Researcher: The target is the bacterial transcription elongation factor GreA: MAKNELFLTRAGYKKLQDELDHLKKVKRKELSKAIGEAIAEGDLKENAGYDTAKNLQGMNEARIRQVESILSWAKIIEDVKVNEAEICVGSYVHMVNIDTKDEVKYRLLSGAEADIDNDEISYESPVGVALMGHKEKDIVEIEVHAGKLKYKILKISREKC

The starting design is an 81-residue minibinder: QMTIVKLLILTKKMALDSKDPEDKEFATNFYKRFNKGIKRLYFGNPASDTAEEQRMIILKEGGISLEEHELAIRKVIEFLQ

The predicted pose of the binder on its target:
């Protein structure tokens, strides 16, 4: 994979498009109005409303630039041909912690859309990086301070099981 | 000396094997929260490079106080005896 490639699910791409539209069409206008109202009140040096609105505006503009960059570089996972025998972007991975015997199932997605509470992990995270390219029955070790998390890969698929 | 991974493994073992119901309940609850912190640190986002930073993040994400962390260490040490 090229170093700066970003992969999104089709749904994740749509979600970011919707976020971008909201940031540009709603939030940007709300913040411009809030700033204008704060200016109309005068005394910008001691105007907490002005300071807050300017800070939020800066954050909103930064997020807009970030999302635009993501969308411009993104490839759609569902359209990518992959070696299904190896863990790659979009893979569902069923694995067991060798030491605790806990079984887990995760999907590897971009940090731009992965939701750990929905069992989606970033392929850029320590575990995600360690999993990439492995095959069923492999033992994968993730180094943490003074120890290793050890998982055995039980099943890899492209579809939720 | 009690590494992140060792504490995780031992609290799971204590949760399964302890004969003291109070210790078993403590270990079960601690393991759930400690494992949640590990999940968020190593499976979700890029992690800090230092051991102390990693431990503090795990405790924060798992909602674990420093007192609870120290108690867990003492209990697993007792459990191993």
């Amino acid at each position: 994979m090229a170093k700066n490639e970003l992969f999104l699910t089709r749904a994740g791409y749509k979600k970011l498009q919707d976020e971008l539209d909201h940031l540009k069409k709603v939030k940007r206008k709300e913040l411009s109005k809030a700033i204008g109202e704060a200016i109309a009140e005068g005394d910008l040096k001691e105007n907490a409303g002005y300071d807050t609105a300017k800070n939020l505006q800066g954050m909103n503009e930064a997020r807009i630039r970030q999302v635009e960059s993501i969308l411009s570089w993104a490839k759609i996972i569902e359209d990518v041909k992959v070696n299904e025998a190896e863990i790659c972007v979009g893979s569902y991975v069923h694995m067991v912690n060798i030491d605790t015997k806990d079984e887990v199932k995760y999907r590897l997605l971009s940090g731009a859309e992965a939701d750990i509470d929905n069992d989606e992990i970033s392929y850029e995270s320590p575990v995600g990086v360690a999993l990439m390219g492995h095959k069923e029955k492999d033992i994968v070790e993730i180094e943490v301070h003074a120890g290793k998390l050890k998982y055995k890969i039980l099943k890899i698929s492209r579809e939720k099981c | 000396q009690m590494t992140i991974v060792k504490l995780l493994i031992l609290t799971k073992k204590m949760a399964l094997d302890s004969k003291d119901p109070e210790d078993k309940e403590f270990a079960t609850n601690f393991y759930k929260r400690f494992n949640k912190g590990i999940k968020r640190l190593y499976f979700g986002n890029p992690a800090s490079d230092t051991a102390e930073e990693q431990r503090m993040i795990i405790l924060k994400e798992g909602g674990i106080s420093l007192e609870e962390h120290e108690l867990a260490i003492r209990k697993v040490i007792e459990f191993l005896q």

Where do they meet?

Modeller: Binder Tyr42 and Phe43, on helix 2, lie against a largely hydrophobic target patch including Tyr106, Ile121, Val127 and Leu149. Helices 1 and 3 reach the target loop carrying His145 and Ala146. All structures and binding changes here are computed predictions, not observations.

Researcher: What happens with Y31R, R40Y, G44R and N45S together?

Modeller: On helix 2, Tyr31 touches target Thr100 and hydrogen-bonds to Asp102, while Arg40 touches target Ile116 and pairs with Asp117. Binder Gly44 and Asn45 only graze GreA. The combination is predicted to diminish binding sharply. No reliable pose emerges, and no single substitution can be blamed.

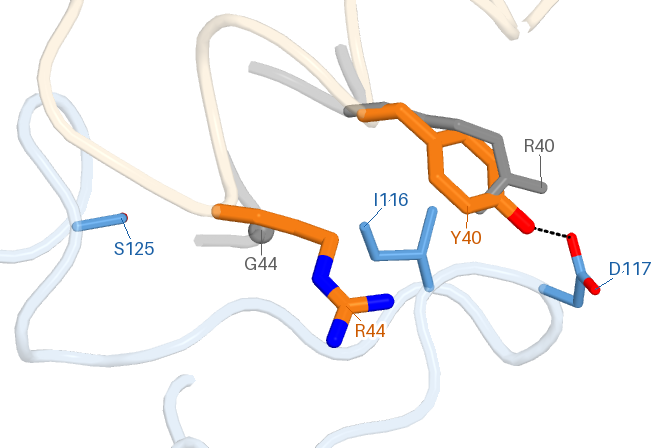
R40Y and G44R near target Ile116, Asp117 and Ser125, with old side chains gray, new ones orange and target residues blue. Each close-up shows one of several predicted models, with close polar atoms joined by dashes; some don't hold up in repeat predictions, and the text doesn't count them.

Researcher: And A51E, where the helix 3 alanine rests on target His145?

Modeller: It is predicted to diminish binding. The new contacts are uncertain, but glutamate may be too long or too charged for this spot.

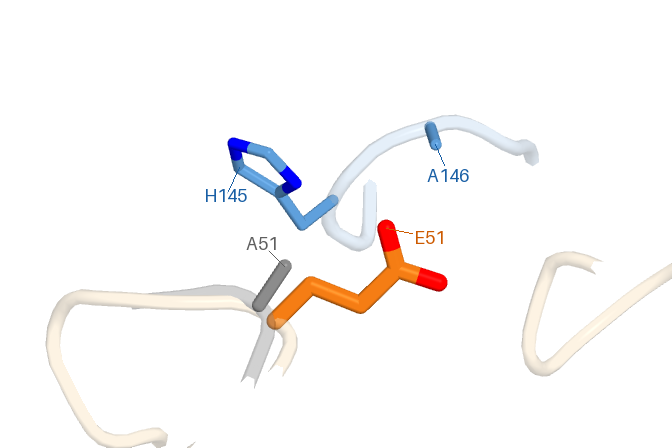
A51E beside target His145 and Ala146.

Researcher: What about Y31N, replacing the tyrosine that meets target Thr100 and Asp102?

Modeller: Predicted binding diminishes, with no dependable pose. Asparagine is probably too short to replace the ring's packing and the hydroxyl's hydrogen bond.

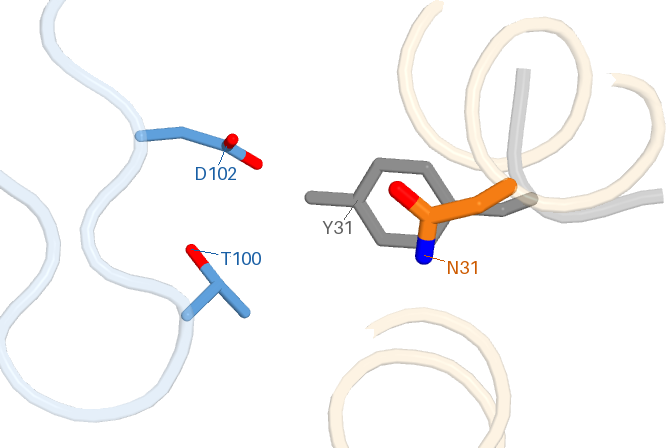
Y31N with target Thr100 and Asp102.

Researcher: N45G changes a loop residue that skims target Ser125 and Pro126. How does it fare?

Modeller: It is predicted to boost binding greatly, giving the best design so far. Gly45 only brushes those residues and target Ser122, so contacts don't explain the gain. Glycine may let the backbone turn more easily after helix 2.

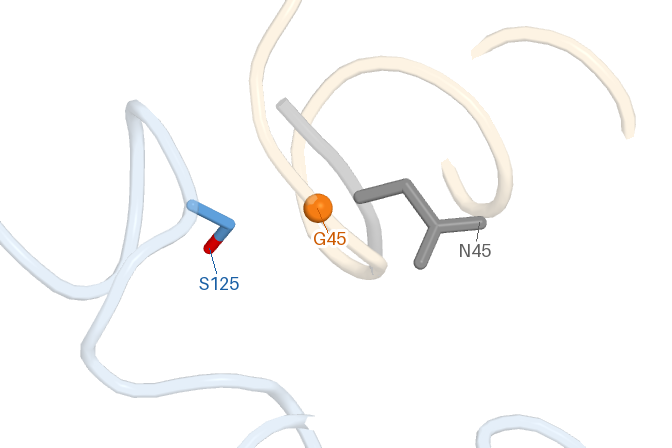
N45G near target Ser125.

Researcher: With Gly45 kept, what does F43I do?

Modeller: Phe43 nestles among target Tyr106, Ile121, Val127 and Tyr151, its backbone hydrogen-bonding to Ser122 and Ser125. Isoleucine is predicted to diminish binding severely. There is no trustworthy pose, but a smaller, branched side chain probably fills this pocket less well than a ring.

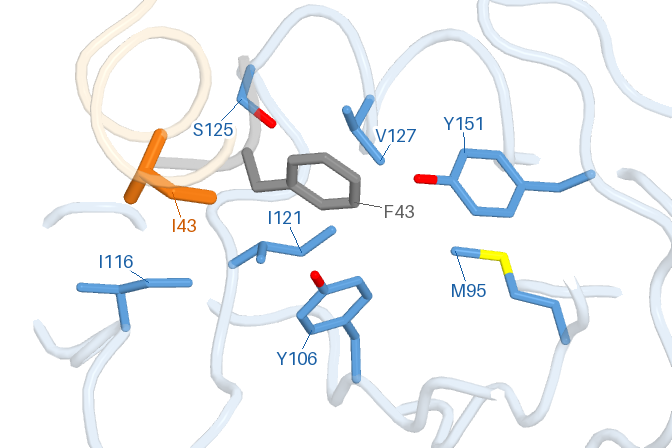
F43I among target Tyr106, Ile121, Val127 and Tyr151.

Researcher: And Y42K next door?

Modeller: Tyr42 lies on target Val144 and Leu149, with backbone hydrogen bonds to Ser125 and Val127. Modelled binding diminishes steeply. The pose is unresolved, though burying lysine's charge in this hydrophobic patch is likely costly.

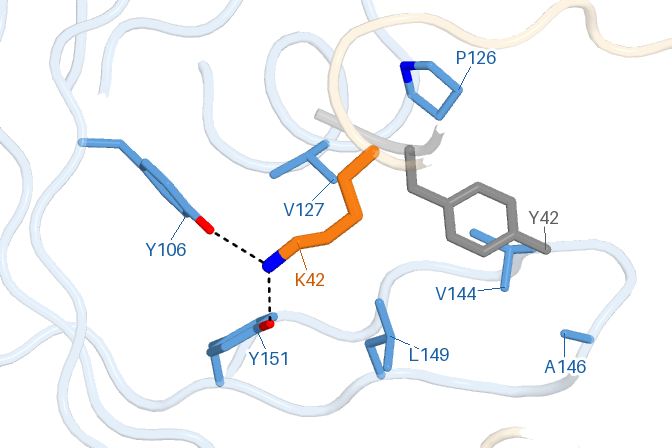
Y42K amid target Val127, Val144 and Leu149.

Researcher: On the same helix, Lys39 touches target Tyr106 and Ile116 and forms a salt bridge with Asp119. What does K39Y do?

Modeller: It is predicted to diminish binding greatly. Tyrosine scarcely reaches target Tyr106 and Ile116, the salt bridge goes, and binder Tyr42 loses its backbone bond to target Ser125. The bulky ring may fit poorly here.

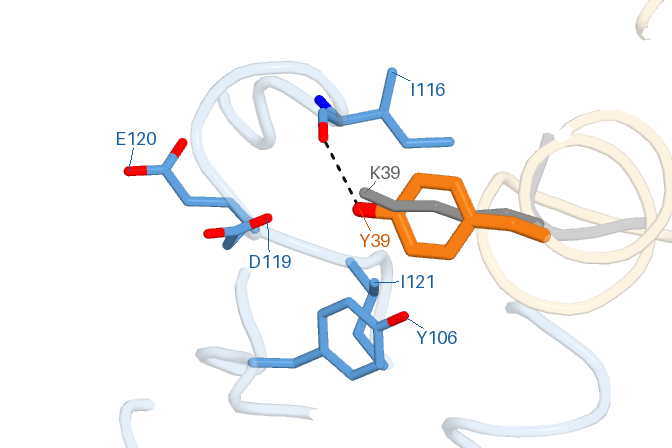
K39Y beside target Tyr106, Ile116 and Asp119.

Researcher: What about I4D on helix 1, where isoleucine hardly meets target Ala146?

Modeller: This is predicted to boost binding and is carried forward with Gly45. Asp4 makes a backbone-to-backbone hydrogen bond with target Ala146. Binder Thr3 and Tyr42 gain packing, although Tyr31 and Lys39 lose some and Arg40 loses its salt bridge. Aspartate often suits a helix's beginning, so it may help position the backbone.

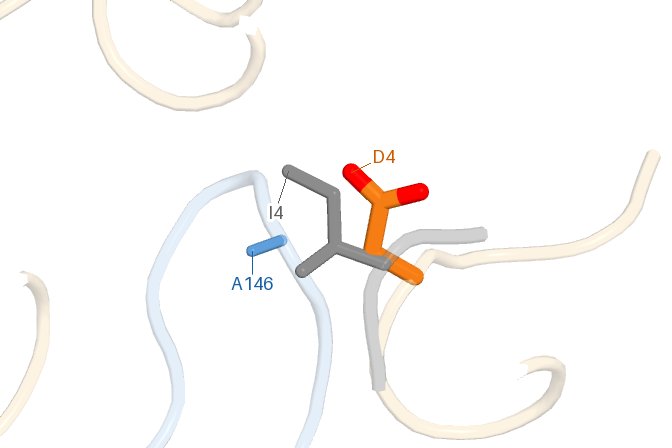
I4D next to target Ala146.

Researcher: How does F43I behave in this background, where Phe43 also reaches target Met95?

Modeller: Again, predicted binding diminishes sharply, without a credible pose. The pocket's apparent preference for the ring persists.

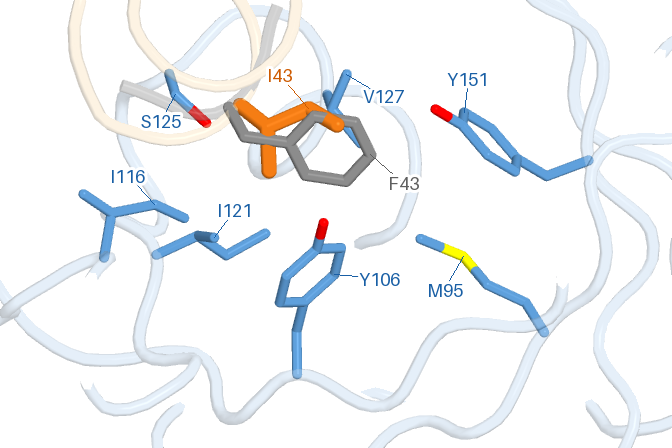
F43I with target Met95, Tyr106, Ile121, Val127 and Tyr151.

Researcher: And F43V, in that same pocket?

Modeller: Valine too is predicted to diminish binding greatly. It touches target Tyr106, Ile116, Ile121 and Val127 but misses Met95 and Tyr151, suggesting that hydrophobicity without reach is insufficient.

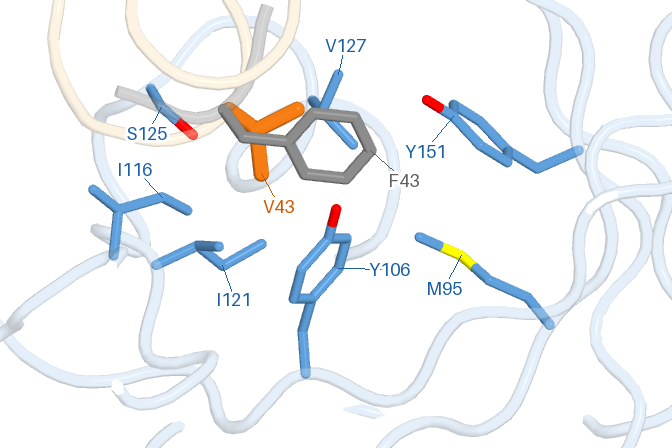
F43V among target Met95, Tyr106, Ile116, Val127 and Tyr151.

Researcher: What about Y42F?

Modeller: Tyr42 now contacts target Val127, Ile142, Val144, Ala146 and Leu149, and hydrogen-bonds to the Gly147 backbone. Predicted binding is essentially unchanged, so tyrosine stays. Phenylalanine lacks that hydrogen bond but keeps most of the packing and the backbone bond to target Val127, so the ring seems to matter more than the hydroxyl.

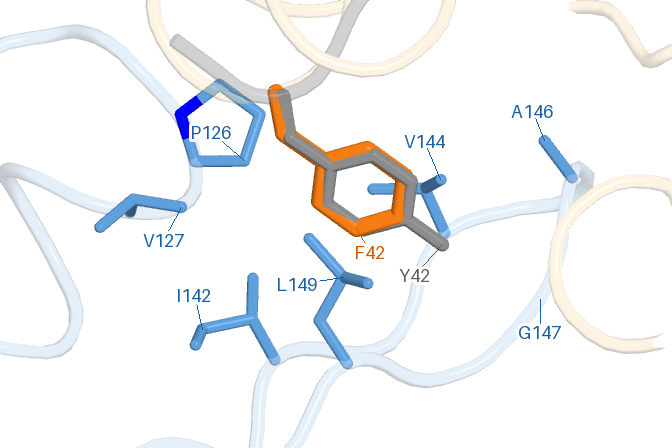
Y42F amid target Val127, Ile142, Val144, Gly147 and Leu149.

Researcher: On helix 3, Gln54 touches target Val144 and His145 and hydrogen-bonds to the backbone of His145 and Ala146. What follows from Q54H?

Modeller: A boost in binding is predicted, making this the best design so far. His54 retains only the packing on target His145, while binder Lys39 gains contacts with target Tyr106 and Ile116, and binder Tyr42 loses some packing. The two histidine rings may pair well, but the contacts offer no clear explanation.

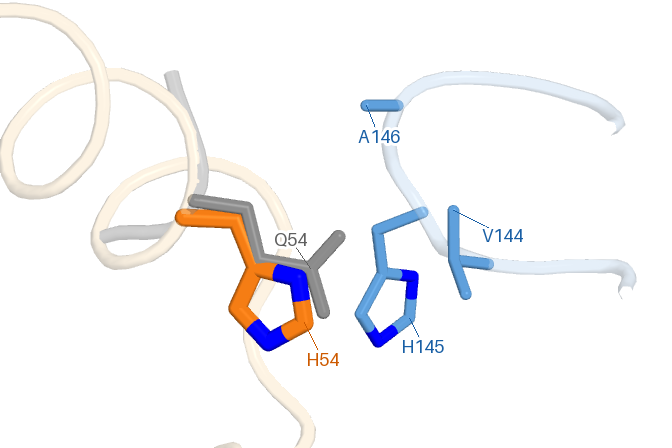
Q54H beside target Val144, His145 and Ala146.

Researcher: Suppose T3N, K39I, D49G and A51S are added together?

Modeller: Binder Thr3, in a loop, meets target Ala146 and Gly147, and binder Lys39 engages target Tyr106, Ile116 and Asp119. The binder's Asp49 backbone and Ala51 both contact target His145. The set is predicted to boost binding, and all four are kept.

Asn3 lies against target Ala146 and Gly147, Ile39 against target Ile116, and Gly49 and Ser51 preserve the contacts with target His145. Binder Pro46 also gains contact with target Glu124. No substitution can be credited alone, but the salt bridge at position 39 appears dispensable.

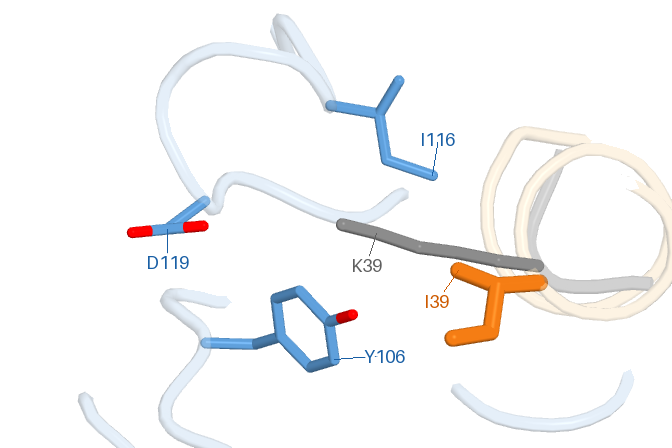
K39I near target Tyr106, Ile116 and Asp119.

Researcher: And V5I? That helix 1 valine sits on target Ala146, Gly147 and Leu149, with a backbone bond to Ala146.

Modeller: Computed binding holds about level, and valine stays. Isoleucine makes the same contacts, so its extra carbon apparently adds little.

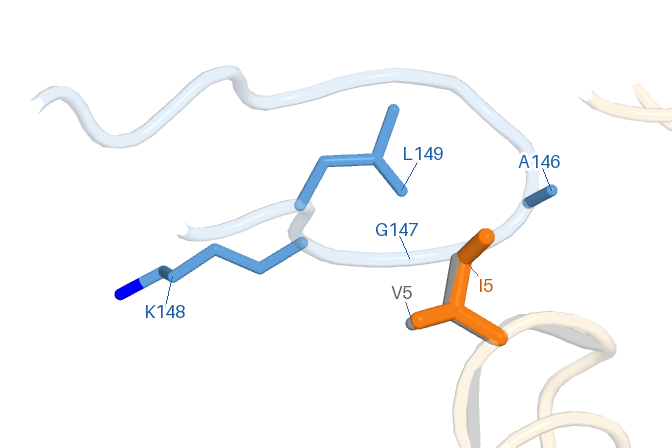
V5I against target Ala146, Gly147 and Leu149.

Researcher: What about combining D4L, V5I, G44S and S51E?

Modeller: Binder Asp4 and Val5 both bond to the backbone of target Ala146. Binder Gly44 grazes target Ile116, Ser122 and Ser125, and binder Ser51 rests on target His145. This design is predicted to diminish binding greatly. Leu4 keeps its backbone bond but Ile5 does not, Ser44 makes little contact, and Glu51 hardly reaches target His145. Glutamate is a suspect, given A51E, but the effects cannot be separated.

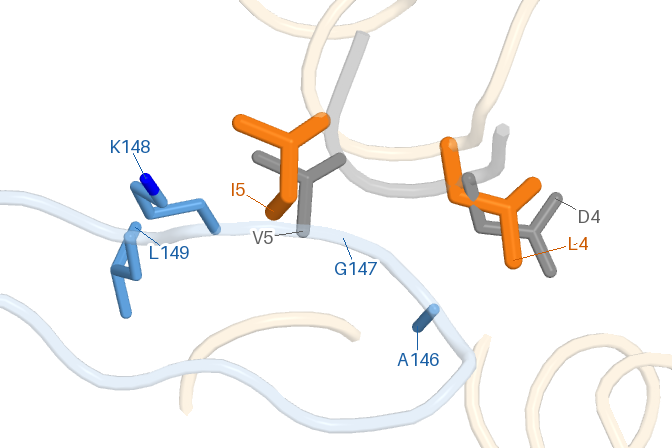
V5I and D4L beside target Ala146, Gly147, Lys148 and Leu149.

Researcher: Which design is best overall?

Modeller: The one carrying T3N, I4D, K39I, N45G, D49G, A51S and Q54H, which together are predicted to boost binding greatly over the start, with a confidently modelled interface: QMNDVKLLILTKKMALDSKDPEDKEFATNFYKRFNKGIIRLYFGGPASGTSEEHRMIILKEGGISLEEHELAIRKVIEFLQ

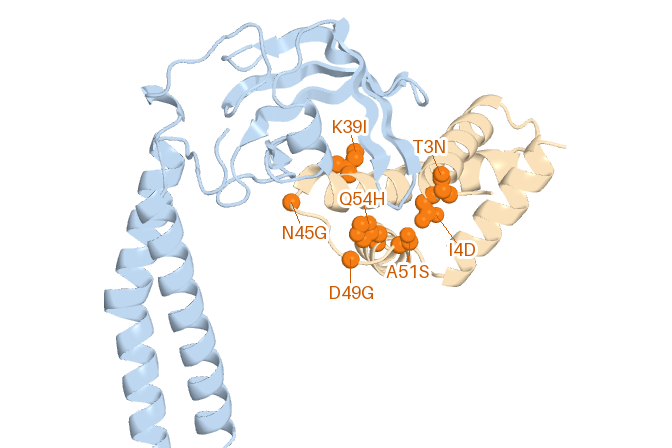
The final complex, with GreA pale blue, the binder pale orange and side chains that differ from the start as orange spheres.

Researcher: So what does GreA want from a binder?

Modeller: The predictions favor two aromatic anchors on the hydrophobic patch: phenylalanine at binder position 43 and tyrosine or phenylalanine at 42. Around them, they favor Tyr31 reaching target Asp102, glycine at 45, and Asp4 with valine or isoleucine at 5, bonding to the backbone of target Ala146. Beside target His145, they favor histidine at 54 and a small residue at 51. Position 39 accommodates lysine or, alongside other substitutions, isoleucine. They disfavor smaller branched side chains at 43, lysine at 42, tyrosine at 39, asparagine at 31 and glutamate at 51.